Mutational analysis of a minibinder against the HptS histidine kinase domain

The starting design is a 70-residue minibinder that rests its second and third helices on a β-sheet surface in the histidine kinase domain of Staphylococcus aureus sensor protein kinase HptS. All structures and binding outcomes here are computational estimates, and none has been measured.

Target sequence: EQLIHSIEHTERRLRDIQLKEIERQFQPHFLFNTMQTIQYLITLSPKLAQTVVQQLSQMLRYSLRTNSHTVELNEELNYIEQYVAIQNIRFDDMIKLHIESSEEARHQTIGKMMLQPLIENAIKHGRDTESLDITIRLTLARQNLHVLVCDNGIGMSSSRLQYVRQSLNNDVFDTKHLGLNHLHNKAMIQYGSHARLHIFSKRNQGTLICYKIPLSR

Starting design: MKEKLEELRKALEGKSEDERKAMRFNALVDNGFSVRAFSRFYVAFAEGDIDESFAQVLEAWNNGEHDDDR

Backbone model:
């Protein structure tokens, strides 16, 4: 009787941990919106609906993979391309993704989901009326991998930028940028303080977010 | 342009590395560089000689290598 109760308690805790991992690694709104997109497509374009289901399945498999906490950058770039492709179905192809990287940089190892939050941020806070250009630049220099994500969205005023920078250092609470705060902290825990995020932005010109990590090789 | 560079150099004295990066960004944007153009030179600022990297950016600007459309 006590053993059965203990097993049930442990199973419930494991389920709760798995659900929290999904929430942390996968935007709930993206998943919900993708399911709605699939529902619309089933009638209008069943072939495209099948493609989106396949892409979502691959993205979930990537998110839930537990055999390594690091991946080659090329794997995360593929995930990002799938994410943007699905978002473009919702946003009528407004997002133009540009990847600037050597093959050597693409095969560098990085913590899983160290790049995806930058893309999510650019789309969440970018332009939503005409088009949004997002450029990912991966540059190898002086034994560091530099990761840069630049968009041409609405950007931030100087006062807003200062507030966001302060929130990264835990000086203020900014619930609108929790993903950047988590990434900033994860980068510093995994790679040291030199891997902290840097943000540059000008209103009506866009935003650059970047960090560097030491080369694994 | 030389006078503006010297004024910036003096203003940067005693500033933290993050403050210097922000001040250089503002200086470039105030002189017509876009955020996108800044991103093309960022790694040079982060890894190279700061004064030499800034001079390289200004030289590219004077030669028309200001690339907002690419």
């Amino acid at each position: 009787e006590q053993l059965i109760h203990s097993i049930e308690h442990t199973e419930r805790r494991l389920r709760d941990i798995q659900l929290k991992e999904i929430e942390r690694q996968f935007q709930p709104h993206f998943l919900f919106n993708t399911m709605q997109t699939i529902q619309y497509l089933i009638t209008l374009s069943p072939k495209l609906a099948q493609t989106v289901v396949q892409q979502l399945s691959q993205m979930l498999r990537y998110s839930l993979r537990t055999n390594s906490h690091t991946v080659e950058l090329n794997e995360e770039l593929n995930y990002i391309e799938q994410y943007v492709a699905i978002q473009n179905i919702r946003f009528d192809d407004m997002i133009k993704l540009h990847i600037e990287s050597s093959e050597e940089a693409r095969h560098q190892t990085i913590g899983k989901m160290m790049l995806q939050p930058l893309i999510e941020n650019a789309i969440k806070h970018g332009r939503d009326t005409e088009s949004l250009d997002i450029t990912i630049r991966l540059t190898l220099a002086r034994q560091n991998l530099h990761v840069l994500v630049c968009d041409n969205g609405i950007g931030m005023s100087s006062s807003r930028l200062q507030y966001v920078r302060q929130s990264l250092n835990n000086d203020v609470f900014d619930t609108k940028h929790l993903g950047l705060n988590h990434l900033h902290n994860k980068a510093m825990i995994q790679y040291g303080s030199h891997a902290r995020l840097h943000i540059f932005s000008k209103r009506n010109q866009g935003t650059l977010i970047c960090y560097k990590i030491p080369l694994s090789r | 342009m030389k006078e503006k560079l010297e004024e910036l150099r003096k203003a940067l004295e005693g500033k933290s590395e993050d403050e210097r990066k922000a001040m250089r960004f503002n200086a470039l944007v105030d002189n017509g560089f876009s955020v996108r153009a800044f991103s093309r030179f960022y790694v040079a600022f982060a890894e190279g000689d700061i004064d030499e990297s800034f001079a390289q950016v200004l030289e590219a600007w004077n030669n028309g290598e200001h690339d907002d459309d690419r």

In binder helix 2, Lys21 and Phe25 lie against target Phe200. Helix 3 places Val35, Phe38 and Tyr42 along a patch that includes target Leu148, Gly206, Leu208 and Cys210, while its Glu47 hydrogen-bonds to target Asn144 and His146. Each step mutates the best binder so far, called the baseline.

Step 1 is V29R/F38Y/Y42F. Val29 touches target Lys202, Phe38 meets target Phe200 and Leu208, and Tyr42 covers target Leu148, Phe200 and Cys210. If we introduce these mutations, predicted binding is far looser. No reliable pose emerges. Adding charge beside a lysine or moving a hydroxyl within the hydrophobic patch could be responsible.

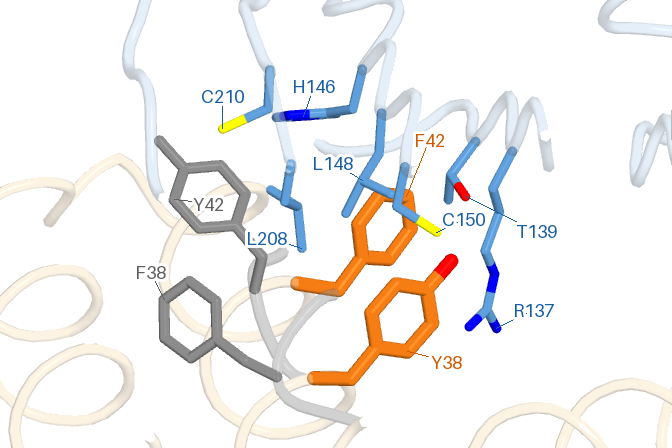
Y42F and F38Y near target Leu148, Leu208 and Cys210, with old side chains gray, new ones orange and target residues blue. In every panel, a dashed line is a polar contact in that particular model; the text follows the consensus of the predictions, so the two can differ.

Step 2, F25H/V29L/E47N, alters Phe25, which lies on target Phe200 and Ser201, along with Val29 beside target Lys202 and the hydrogen-bonding Glu47. With these mutations, the binder likely ranks far below the baseline. Its placement becomes uncertain, perhaps because aromatic and polar contacts are disturbed together.

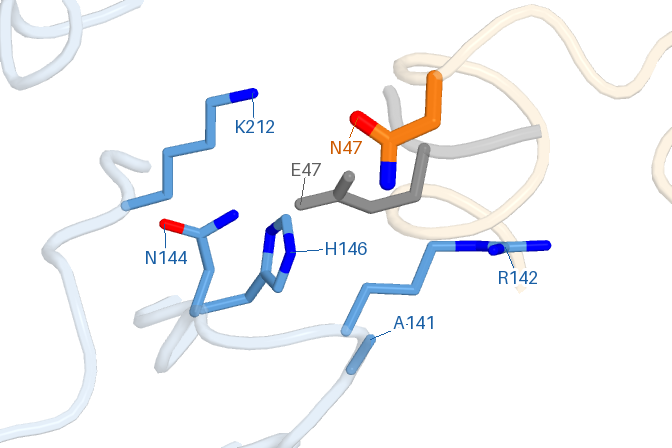
E47N near target Arg142, Asn144 and His146.

Step 3, F25L, changes only the ring contacting target Phe200 and Ser201. When it is introduced, modelled binding is greatly weakened. No dependable pose remains. Leucine is still hydrophobic, so the position probably needs the size or flat shape of phenylalanine.

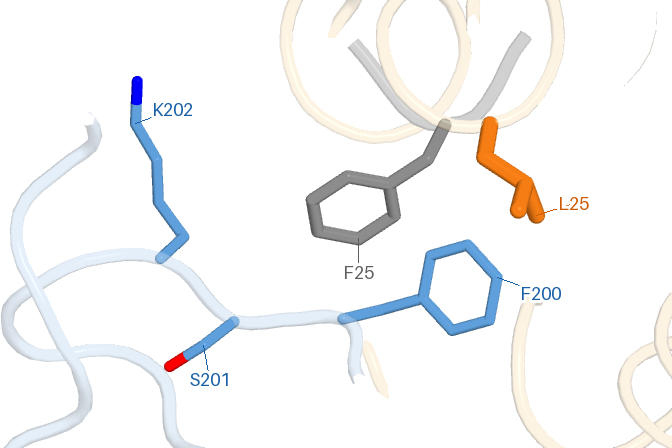
F25L, overlaid on the earlier pose, near target Phe200, Ser201 and Lys202.

Step 4 is K21R/F33L. Lys21 leans on target Phe200, and the loop residue Phe33 grazes target Gln205. Computed against the baseline, the outcome is negative for binding. Arg21 only brushes target His198 and Phe200, Leu33 still grazes Gln205, and binder Arg36 gains contact with target Cys150. Poorer packing on Phe200 is a plausible cause, although neither mutation is tested alone.

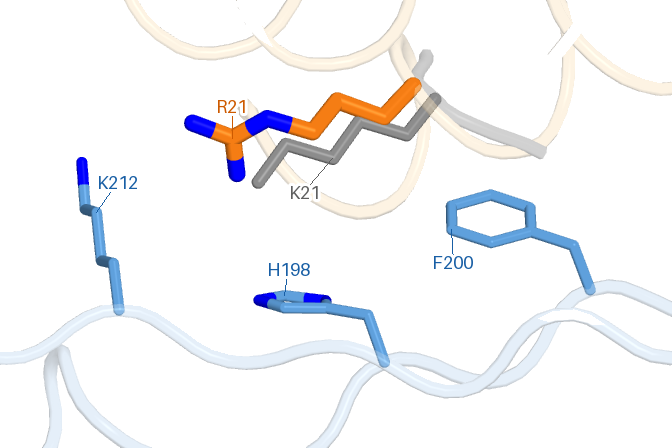
K21R near target His198, Phe200 and Lys212.

Step 5, D69N, neutralizes a loop residue with no persistent target contact. It can be thought of as a predicted upgrade to binding, and it enters the baseline. Asn69 also stays off the target. Elsewhere, binder Arg36 gains a salt bridge to target Glu100, Val29 reaches target Gln205, and Val35 trades target Thr207 and a hydrogen bond to Gln205 for Leu208. Binder Phe38 leaves target Phe200. The benefit appears indirect.

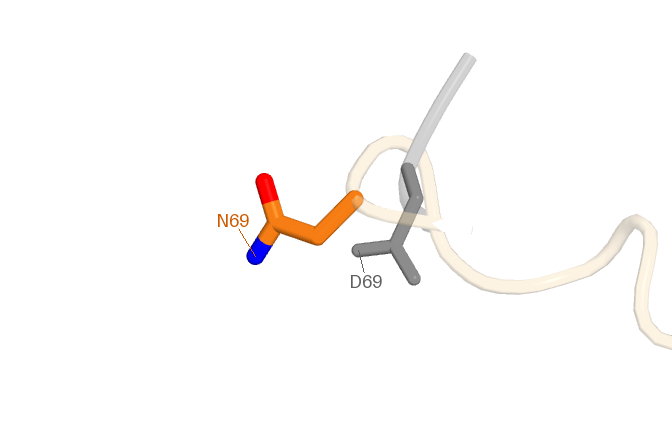
D69N, with no target residue close enough to draw.

Step 6, N26D, changes an asparagine that lightly touches target Lys202. If we introduce it, we see looser predicted binding. Asp26 forms a salt bridge with that lysine, and binder Val35 and Phe38 regain target Thr207 and Phe200, respectively. These added contacts do not explain the decline.

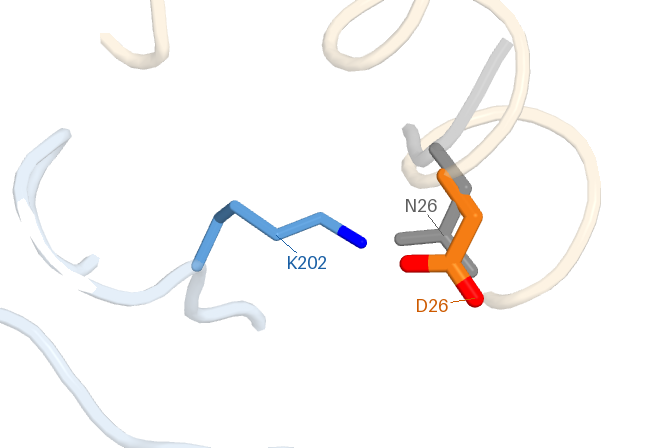
N26D beside target Lys202.

Step 7 is N26Y/R40D/Y42F. Asn26 borders target Lys202, Arg40 rests against the similarly charged target Arg137, and Tyr42 covers the hydrophobic patch. With these mutations, the binder likely ranks far below the baseline. No convincing pose is found, although an acid might seem suited to Arg137. Y42F also features in step 1, hinting that the hydroxyl matters without establishing it.

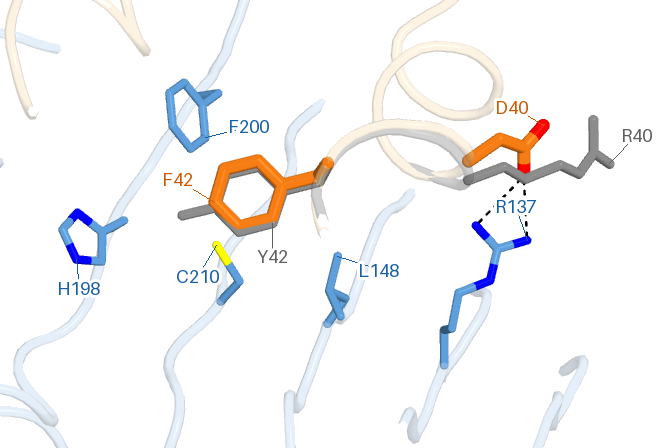
Y42F and R40D near target Arg137, Leu148, Phe200 and Cys210.

Step 8, Y42L/E47D, removes the ring over target Leu148, Phe200 and Cys210 and shortens the acid bonded to target Asn144 and His146. When both are introduced, predicted binding is sharply weakened. The binder has no well-defined placement, possibly because the smaller side chains cannot reach their partners.

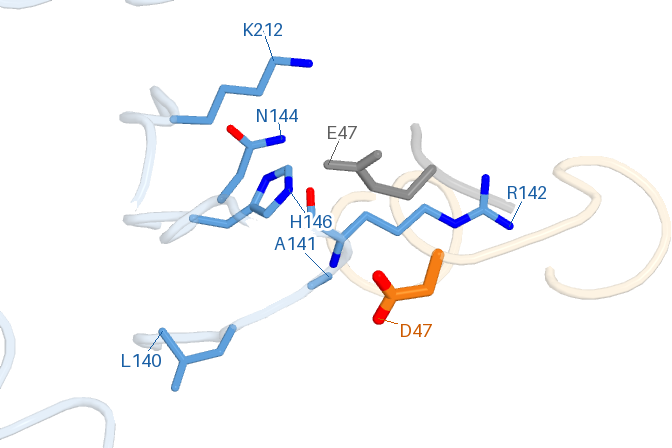
E47D, overlaid on the earlier pose, near target Arg142, Asn144, His146 and Lys212.

Step 9, L28V/N62D/N69D, involves residues without lasting target contacts. The computed outcome relative to the baseline is negative. The new residues also stay off the target, while binder Val35 and Phe38 recover the same contacts as in step 6. Reversing D69N may contribute to the decline.

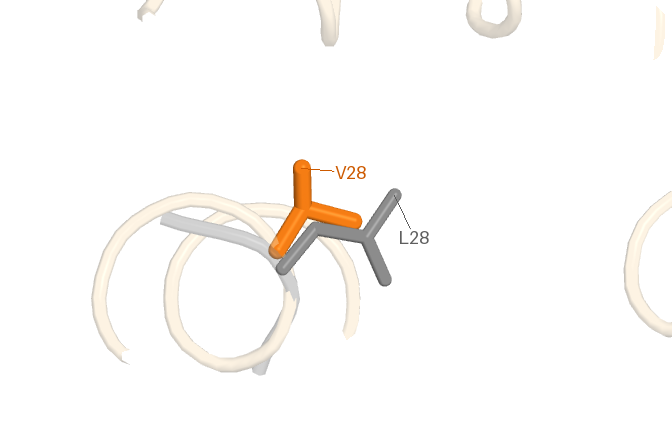
L28V, with no target residue near enough to show.

Step 10 is V43P/I50V. Val43 touches target Thr139 and His146, whereas Ile50 has no stable target contact. The pair amounts to a predicted upgrade and joins the baseline. Pro43 keeps valine's contacts and adds target Leu148. Binder Phe38 regains target Phe200, and target Arg142 forms a salt bridge with binder Asp49 while losing its backbone hydrogen bond with binder Glu47. Proline often disrupts helices, but here its compact ring may fit the sheet well. A contribution from I50V cannot be excluded.

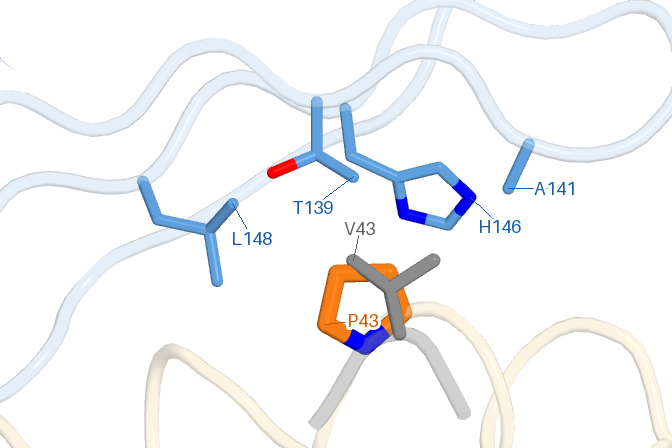
V43P near target Thr139, His146 and Leu148.

Step 11 is N26D/N62D/E65T. Asn26 skims target Lys202, and the other two lie outside the interface. If we introduce all three, predicted binding is tighter, and they are carried forward. Asp26 merely skims the lysine this time, Asp62 and Thr65 remain off the target, and binder Phe25 loses a contact with target Lys202. The contacts offer no clear explanation. N26D and N62D both appear in earlier, poorer variants, so E65T or the changed background may matter.

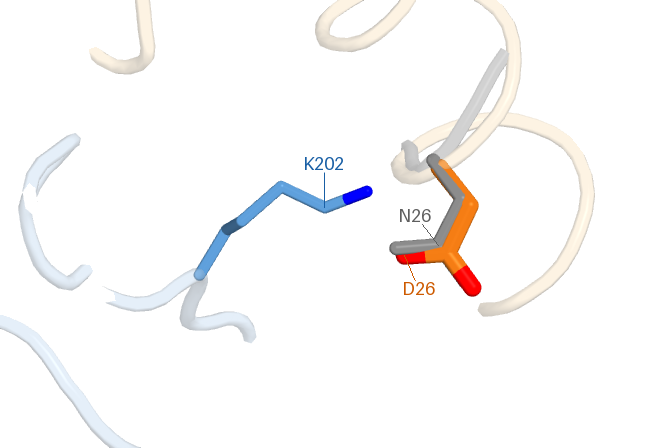
N26D next to target Lys202.

Step 12, A27F/Q56M/V57A, changes residues in helices 2 and 4 that make no sustained target contact. With these mutations, the binder likely ranks alongside the baseline, which is retained. The replacements do not engage the target either, which may explain the tolerance.

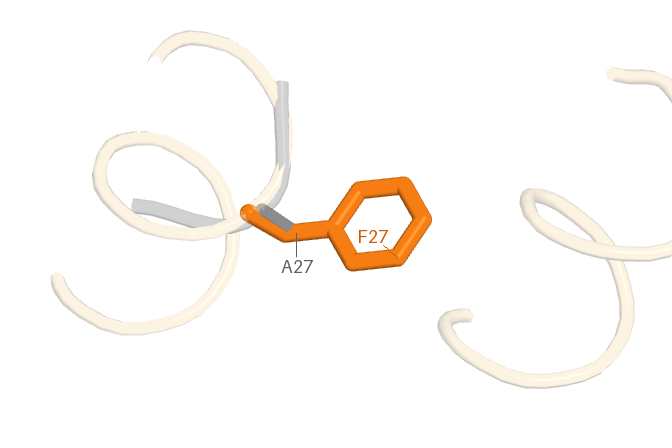
A27F, with no target residue within drawing range.

Step 13 is V29A/V35K/A46V. Val29 meets target Lys202 and Gln205, Val35 nestles against target Gln205 through Leu208, and Ala46 grazes target His146 and Lys212. When these are introduced, modelled binding is severely weakened. No reliable pose results. A long, charged lysine may fit poorly where Val35 sat, though the other mutations could also contribute.

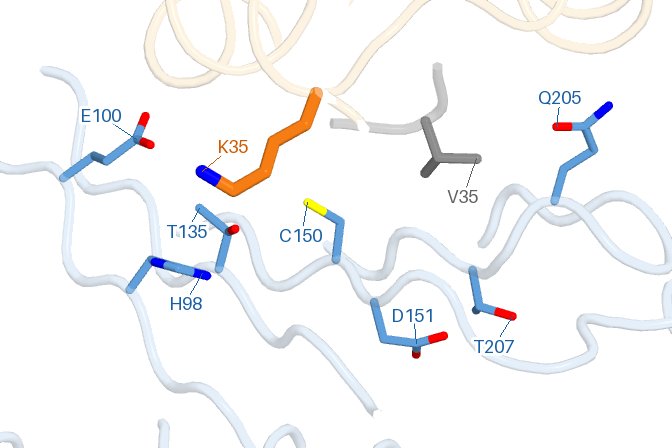
V35K, overlaid on the earlier pose, near target Cys150, Gln205 and Thr207.

Step 14 is R36V/F38R/E47S. Arg36 bonds to target Glu100 and Thr135, Phe38 lies on target Phe200 and Leu208, and Glu47 now pairs with target Lys212 besides making its hydrogen bonds. Computed against the baseline, the outcome is strongly negative. The pose is unresolved, plausibly because salt bridges are removed while a charge enters the hydrophobic patch.

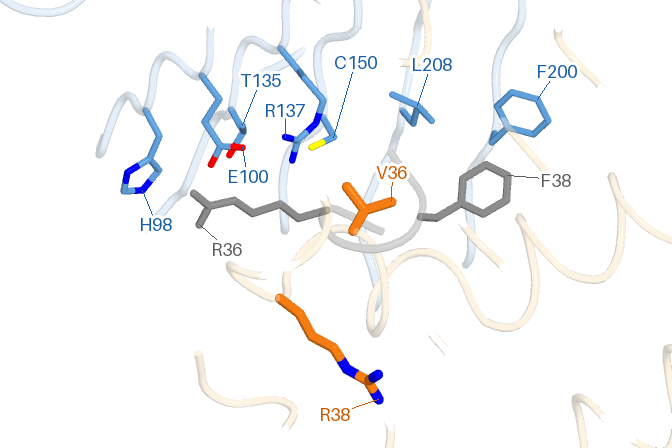
R36V and F38R, overlaid on the earlier pose, near target Glu100, Thr135, Phe200 and Leu208.

Step 15 is K21Y/F25W/D30Y. Lys21 and Phe25 both contact target Phe200, and Asp30 forms a salt bridge with target Lys202. This set is a large predicted downgrade. Tyr21 lies against target His198 and Phe200, and Trp25 keeps its predecessor's contacts while adding target Lys202 and a hydrogen bond to the Ser201 backbone. Tyr30 loses the salt bridge and only brushes target Ser158, and binder Val29, Arg36 and Arg40 each lose some packing. The bulkier rings may gain local contacts at the expense of overall fit.

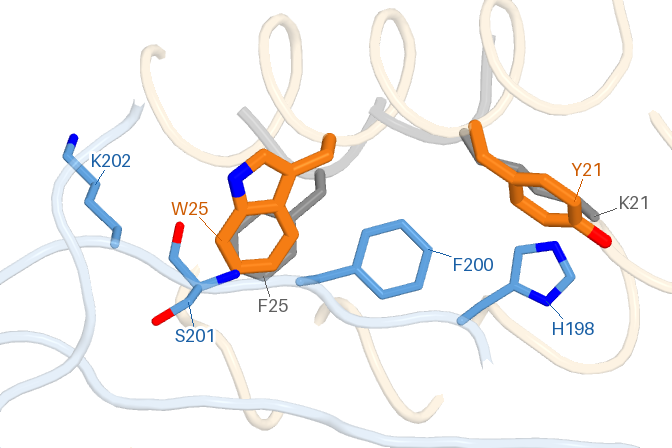
F25W and K21Y near target His198, Phe200, Ser201 and Lys202.

Step 16, V35Q/E47H, replaces the valine against target Gln205 through Leu208 and the glutamate bonded to target Asn144, His146 and Lys212. If we introduce both, predicted binding is much looser. No trustworthy pose is obtained, which may reflect a longer, polar residue at 35, loss of the acid at 47, or both.

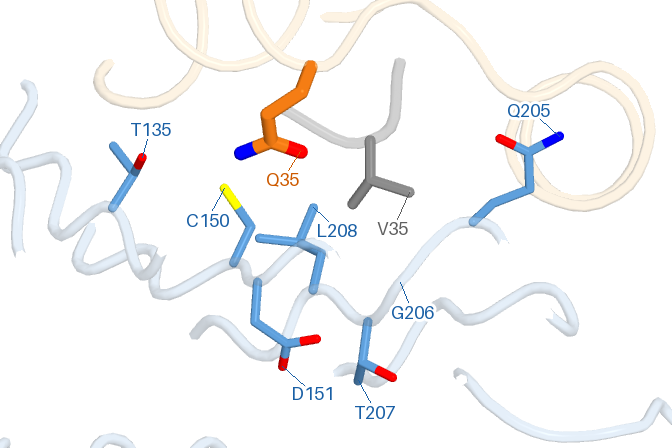
V35Q, overlaid on the earlier pose, near target Gln205, Gly206, Thr207 and Leu208.

The best design overall comes from step 11. It carries N26D/V43P/I50V/N62D/E65T/D69N and is predicted to bind far better than the start, with a confidently modelled interface.

Final design: MKEKLEELRKALEGKSEDERKAMRFDALVDNGFSVRAFSRFYPAFAEGDVDESFAQVLEAWDNGTHDDNR

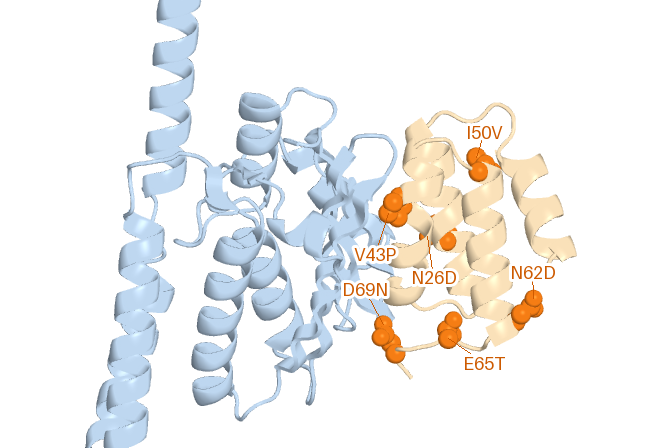
The final complex, with the target pale blue, the binder pale orange and side chains that differ from the start as orange spheres.

The predictions favor a binder with an aromatic core of Phe25, Phe38 and Tyr42 over target Leu148, Phe200, Leu208 and Cys210, flanked by Lys21 and the compact Val29, Val35 and Pro43. Of these, only Phe25 is supported by an isolated mutation. Complementary charges surround the core, with binder Asp18, Asp30, Arg36, Glu47 and Asp49 pairing with target Arg196, Lys202, Glu100, Lys212 and Arg142, respectively. Away from the interface, neutral Asn69 is favored over aspartate. The predictions disfavor variants that replace the core rings, put long polar or charged side chains at 35 or 38, or shorten or neutralize Glu47. An added salt bridge or larger ring does not by itself ensure that predicted binding improves.